Scientist: The site on bacterial ADP-ribose pyrophosphatase mixes exposed strand backbone, leucines and charged side chains. How does a 63-residue minibinder satisfy all three?

Target: MRVETIAVHEEYHFRNVFKILRARFRHERFDGSMSDEIERIVFERGNAVGVLLYDAENKNVLLIKQFRYPAFLRDQSGWLIEIVAGVIDKGRDGLAVAHSELVEEIGYEVSELTPLCACYLSPGGTTEQVQLYLGYLRQAKQVSAGGGLACEHEDIQLLALPFDEALAMIRRGEICDAKTIIALQQLALMTHT

Starting binder: GYKLESITREILDPDDPLRQSVTLVFVSPDGRVQTVEMIVRDPDSPKAVKWRNFLIDFFEGRN

Predicted complex (target, then binder):
């Protein structure tokens, strides 16, 4: 199926990473004809990784809580429960970034990360895709004696939950971050046998 | 590395006093602080104590 890009203009740029693009394009329709010219706003912010941390022996997960201003604008509640996540730096693969983010966020290295899935979060508006991994806490090793990072603008609260409680919190709407829901439910599918 | 400084408890809902937040505070020799919140039902239960002890070992680097 064909796609014709007519123009892509950068309407706005914030810092080094965030761009608002205005794209004009045509695409082949399912009947084989070409669409009229379509115009869309595209939020380009790069791709990300997420890591669900799990203690299989005790059936507990380690999550984080952090403030998300866009969520606050929607419902006046901005503190979301999420998996550890980070942006994939240009030139690095997602697995390497996932290892780096665990060191930066919690001071630990996990020897093996199991892929869960990859997903778009909101493909109608953003290019962002997230690669999801599972990490086992019993395979972790402390690599930062001081813990904590010099990243002064991140305010993260570590949150330890029973796995069954995390699943119940999804049902109650207390965990409502898409990548976190997907990772927890993927783990539930793996442990259901 | 980090050492456990304090454990504190908070009842999250007066109508369900067994559901509690248990906060573990760890301090490194250079004064850095790491805080972990556990959400548990009955923090004195054997299951909750076992998990708390695992987290203490984990964040003190004995995992």
């Amino acid at each position: 199926m064909r796609v014709e890009t007519i123009a892509v203009h950068e309407e706005y740029h914030f810092r080094n990473v965030f761009k608002i693009l205005r794209a004009r394009f045509r695409h082949e329709r399912f009947d084989g004809s070409m669409s009229d010219e379509i115009e869309r706003i595209v939020f380009e912010r790069g791709n990300a990784v997420g890591v669900l941390l799990y203690d299989a022996e005790n059936k507990n997960v380690l999550l984080i809580k952090q403030f998300r201003y866009p969520a606050f604008l929607r419902d006046q509640s901005g503190w979301l429960i999420e998996i550890v996540a980070g942006v994939i730096d240009k030139g690095r693969d997602g697995l390497a970034v996932a290892h780096s983010e665990l060191v930066e966020e919690i001071g630990y290295e996990v020897s093996e990360l199991t892929p869960l899935c990859a997903c778009y979060l909101s493909p109608g508006g953003t290019t962002e895709q997230v690669q999801l991994y599972l990490g086992y806490l019993r395979q972790a090793k402390q690599v930062s004696a001081g813990g904590g990072l010099a990243c002064e603008h991140e305010d993260i609260q570590l949150l330890a939950l029973p796995f069954d409680e995390a699943l119940a919190m999804i049902r109650r709407g207390e965990i409502c971050d898409a990548k976190t829901i997907i990772a927890l439910q993927q783990l539930a599918l793996m442990t259901h046998t | 590395g980090y050492k456990l400084e304090s454990i504190t408890r908070e009842i999250l809902d007066p109508d369900d006093p067994l559901r509690q937040s248990v906060t573990l505070v760890f301090v490194s020799p250079d004064g850095r602080v790491q805080t972990v919140e556990m959400i548990v039902r009955d923090p004195d239960s054997p299951k909750a104590v076992k998990w708390r002890n695992f987290l203490i070992d984990f964040f003190e680097g004995r995992n």

Colleague: We can compare variants, each against the current lead. The structures and binding changes are all computational predictions, unconfirmed by measurement.

Scientist: Take the binder's S28R and F59R. S28 rests on target G146, and F59 on target L158. Is the pair enhancing, neutral or detrimental?

Colleague: Detrimental, by prediction. R28 only grazes target A145, while R59 hydrogen-bonds to the target's I106 backbone. Losing nonpolar contact with L158 may outweigh that bond, though either change could be responsible.

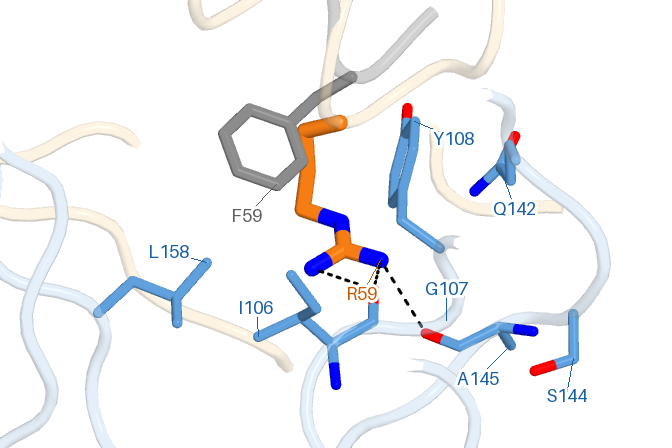
F59R near target I106, Y108 and L158, with the old side chain gray, the new one orange and target residues blue. Throughout, dashed lines are the polar contacts of just the one model drawn; the text goes by what most predictions agree on, which may be fewer bonds.

Scientist: Loop residue D30 just brushes target G146. Is D30F neutral?

Colleague: Yes, it is predicted neutral, and isn't kept. F30 finds no steady partner, so the ring probably has nothing to bury itself against.

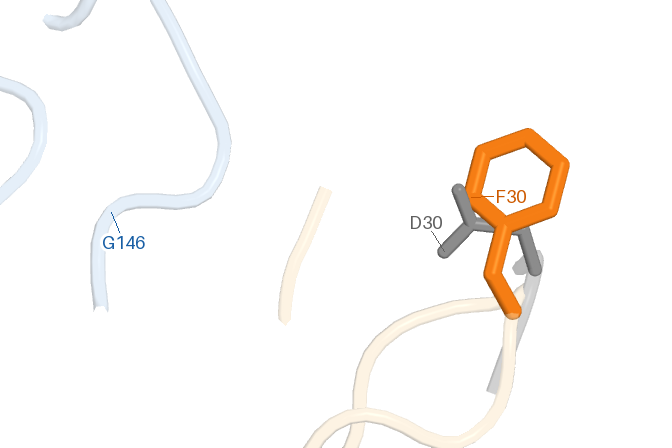
D30F beside target G146.

Scientist: In the strands, R19 forms a salt bridge with target E165 but sits near target R172, and Q34 lies against target L158. Do R19Y and Q34R do anything?

Colleague: Yes, they strengthen predicted binding, giving a new lead. Y19 packs against and hydrogen-bonds to E165, without putting a positive charge beside R172. R34 touches target I106 and L158 and bonds to the target backbone at E105, I106 and A145. Arginine's long, donor-rich side chain suits backbone carbonyls, but either change could supply the gain.

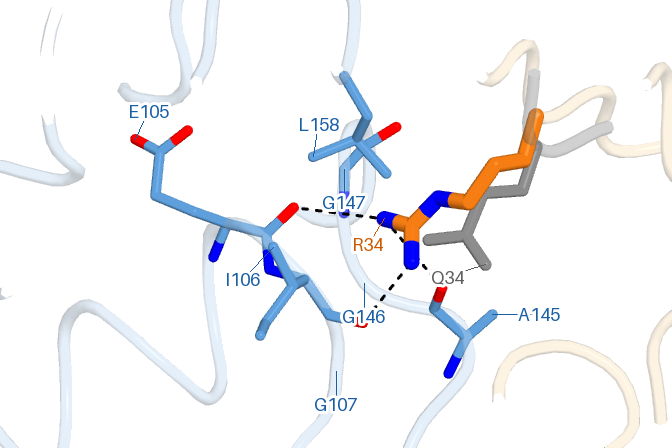
Q34R among target E105, I106, A145 and L158.

Scientist: On the helix, K50 pairs with target E57, and F54 covers target D55 and L137. How would you classify K50Q with F54L?

Colleague: Strongly detrimental in the model. Q50 hardly reaches target E57 or N58, and L54 keeps only D55. Losing a salt bridge and hydrophobic cover together may explain the large drop.

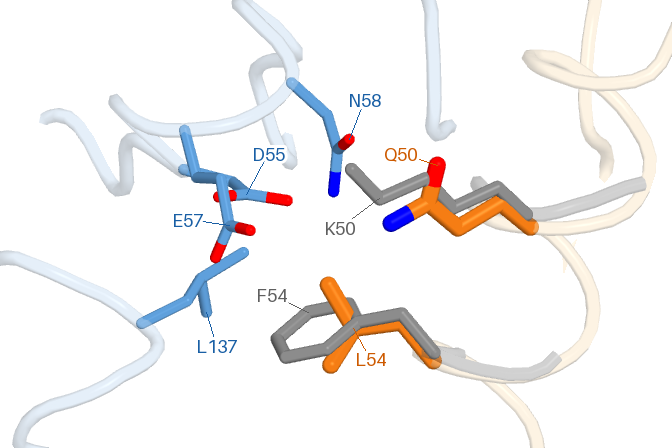
F54L and K50Q near target D55, E57, N58 and L137.

Scientist: Is K50F with F59W neutral? K50 has that E57 bridge, and F59 now contacts target L62 and L158.

Colleague: No, predicted binding is far worse. The complex can't be placed reliably, so there are no trustworthy contacts to explain it. Tryptophan might crowd the leucines, but that is conjecture.

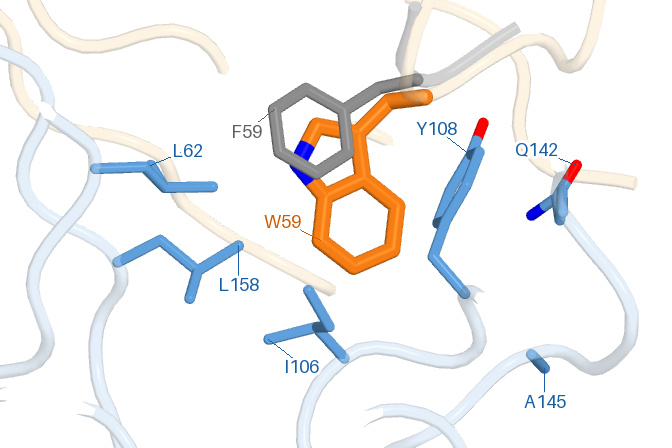
F59W near target L62, I106 and L158.

Scientist: K47 grazes target N58. F58 packs against target Y108, L137 and A140, and its backbone bonds to Y108. Do K47H and F58M affect binding?

Colleague: Yes, they are expected to weaken it. H47 remains marginal, and M58 keeps everything but A140. Flexible methionine may fill this patch less well, though its effect isn't isolated.

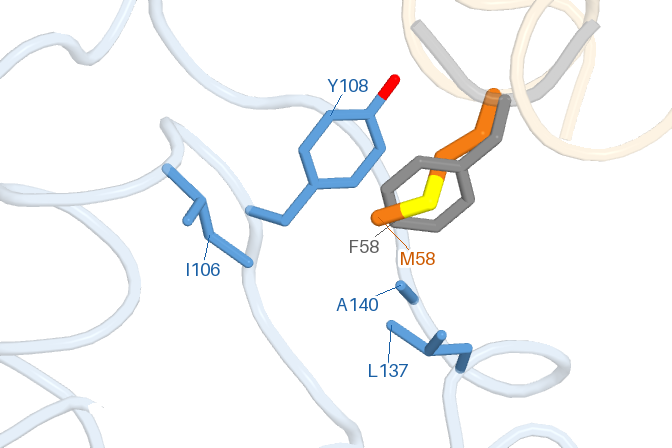
F58M beside target Y108, L137 and A140.

Scientist: Strand residue M38 scarcely meets target A160, while F59 sits on the two leucines. Where do M38Y and F59V fall?

Colleague: They are computed to be detrimental. Y38 packs against A160, but V59 leaves L62 and L158 and only skims target Y108 and Q142. Several neighboring contacts shift too. Valine is plausibly too short to reach the leucines.

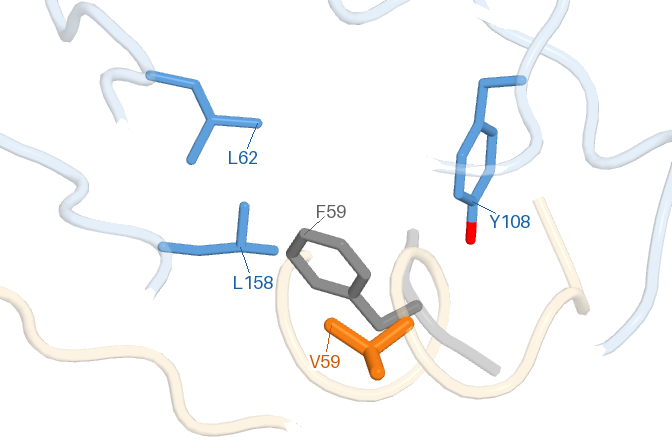
F59V near target L62, Y108 and L158.

Scientist: E37 pairs its backbone with target L158 and A160 and leans on target L159. F58 occupies the Y108 patch. Is E37M with F58Y neutral?

Colleague: No, the prediction is detrimental. M37 keeps the pairing and adds target Q157, and Y58 retains the phenylalanine's contacts. The contacts don't explain the loss.

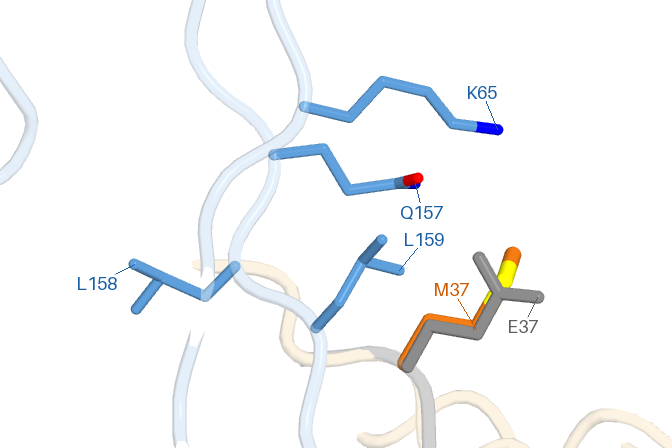
E37M near target K65, Q157, L158 and L159.

Scientist: Y2 touches target A145 and bonds to its backbone, and L55 on the helix meets target A160. Do Y2N and L55F matter?

Colleague: Yes, modelled binding weakens. N2 keeps the bond but loses the packing, while F55 adds target L62 and L137. The larger ring might strain the fit, but the cause is unclear.

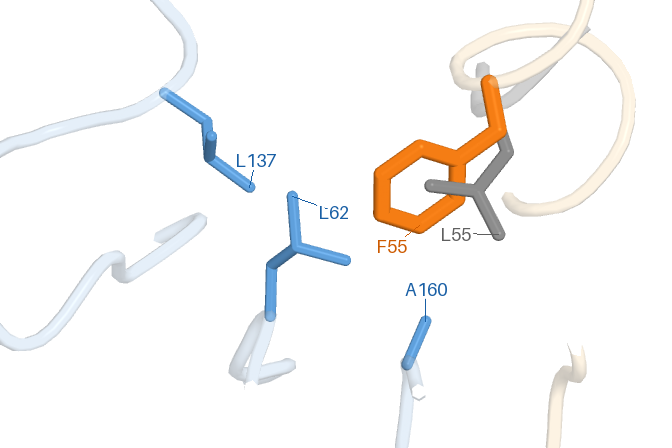
L55F against target L62, L137 and A160.

Scientist: Terminal N63 hydrogen-bonds to the target's A140 backbone. How do you class N63H?

Colleague: Neutral in the prediction, so the lead stands. H63 keeps that bond and lies against target Y108 and R138, which apparently adds little.

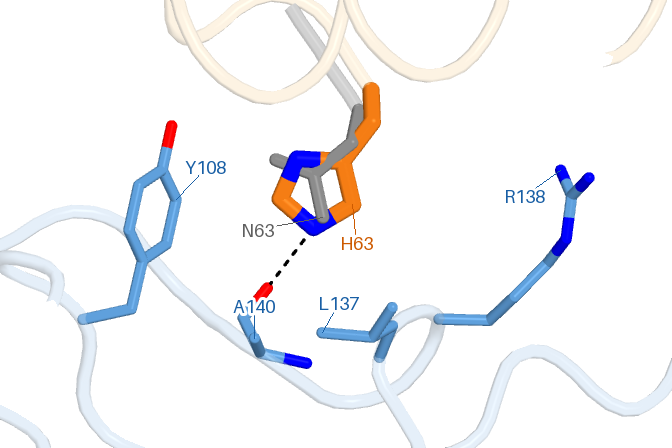
N63H near target Y108, R138 and A140.

Scientist: Is N63H neutral when combined with K50E? The lead still has N63 bonded to target A140 and K50 paired with target E57.

Colleague: No, the pair is predicted to be beneficial, and both changes carry forward. E50 forms a salt bridge with target R138 and a hydrogen bond with target N58, despite the acidic D55 and E57 nearby. H63 now packs on target Y108, R138 and A140 and bonds to the backbone at L137, R138 and A140. Since N63H alone is neutral, K50E seems to make the difference, perhaps by steadying R138 for the histidine.

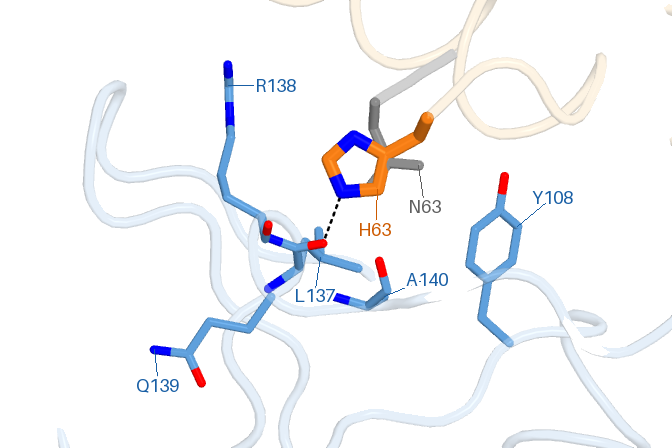
N63H beside target Y108, L137, R138 and A140.

Scientist: F54 now lies over target L137 and R138. Does F54Q do anything?

Colleague: Yes, it lowers predicted affinity. Q54 hydrogen-bonds to target N58 but abandons both partners, and binder W51 loses target D55 and L137. This single change suggests that a polar bond can't replace the ring's hydrophobic cover.

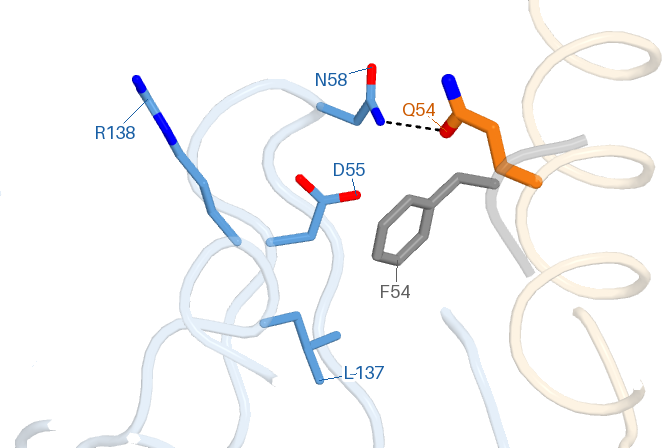
F54Q near target N58, L137 and R138.

Scientist: Y2 now lacks a steady partner, while H63 has its contacts around target R138. How do Y2F and H63Q rate?

Colleague: Neutral by computation, so neither is kept. F2 meets target A145, and Q63 retains only its R138 packing and backbone bond. The effects may cancel, or both ends may matter little.

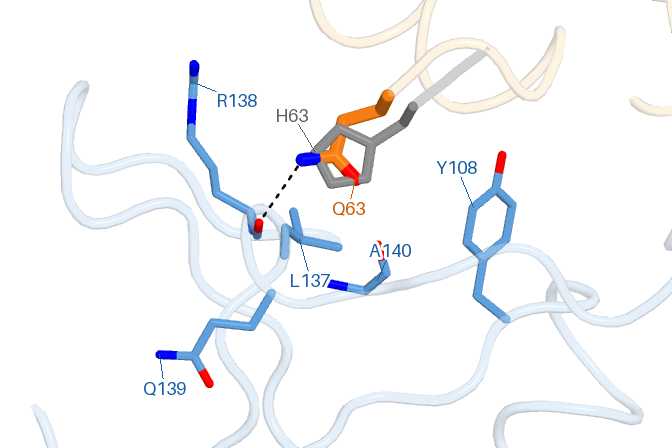
H63Q near target Y108, R138 and A140.

Scientist: T35 pairs backbone to backbone with target L158. Is T35I neutral?

Colleague: No, it is predicted to help, and becomes the current lead. I35 preserves the pairing and adds packing against target Q157. Isoleucine is beta-branched like threonine, so it probably suits the strand while offering more nonpolar surface.

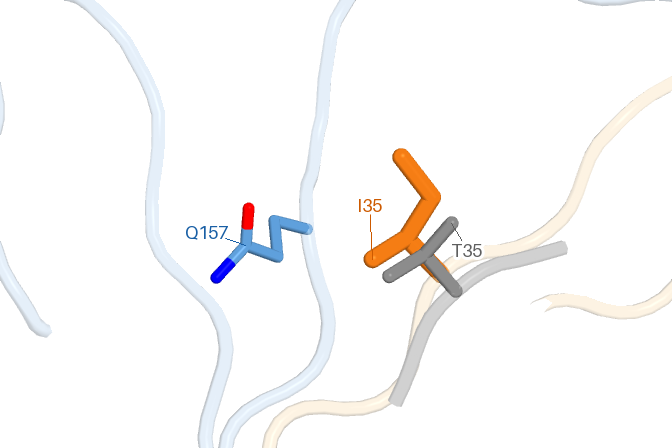
T35I beside target Q157.

Scientist: Y2 now skims target L149, and F58 contacts target I106, Y108, L137 and A140. Do Y2R and F58L alter binding?

Colleague: Not really, the modelled effect is neutral and the lead stays. R2 gains a salt bridge with target E152. L58 keeps only Y108, and binder H63 loses target R138. The new bridge may offset the lost packing.

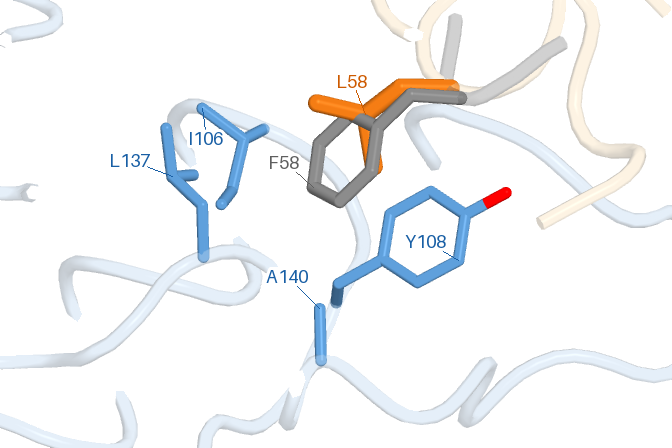
F58L near target I106, Y108, L137 and A140.

Scientist: In the strands, E5 has no stable target contact, and M38 only brushes target A160. How would you classify E5K with M38I?

Colleague: Enhancing, by prediction, and both are kept. K5 still has no steady partner and I38 remains marginal, so contacts don't explain it. Overall charge or strand stability might contribute.

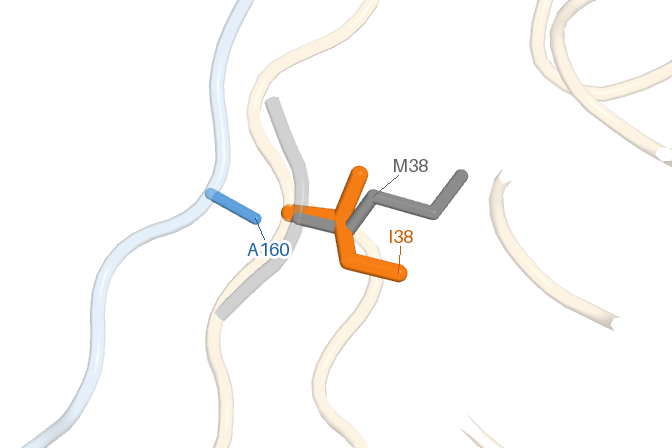
M38I near target A160.

Scientist: Which design is best overall?

Colleague: That last variant, which carries E5K, R19Y, Q34R, T35I, M38I, K50E and N63H. Its predicted binding is far better than the start's, and its interface is modelled with confidence.

Final binder: GYKLKSITREILDPDDPLYQSVTLVFVSPDGRVRIVEIIVRDPDSPKAVEWRNFLIDFFEGRH

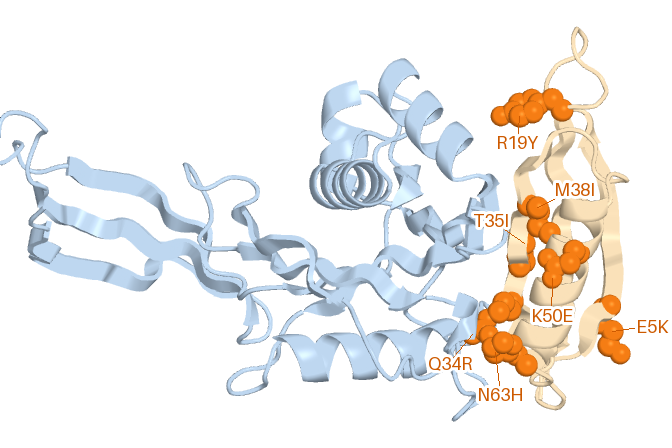
The final complex, with the target pale blue, the binder pale orange and side chains that differ from the start as orange spheres.

Scientist: So what does this target want from a binder?

Colleague: The predictions favor a strand whose backbone, at binder positions 35, 37 and 39, pairs with target L158 and A160, with isoleucine at 35 against target Q157. Beside it, binder W51, F54, F58 and F59 cover the target's L62, I106, Y108, L137 and L158. Support for the ring is clearest at 54, while leucine at 58 is tolerated alongside Y2R.

Around that core, they favor binder Y19 at target E165, R34 reaching the target backbone, E37 near target K65, and E50 with H63 around target R138, although none of these is isolated as a gain.

They argue against trading hydrophobic cover for a polar bond, as at 54. Every variant replacing F59 also fares worse, though each carries a second change. Extra aromatic bulk brings no predicted benefit at 30, nor in the variant with F55, so added size or contact alone is a poor guide.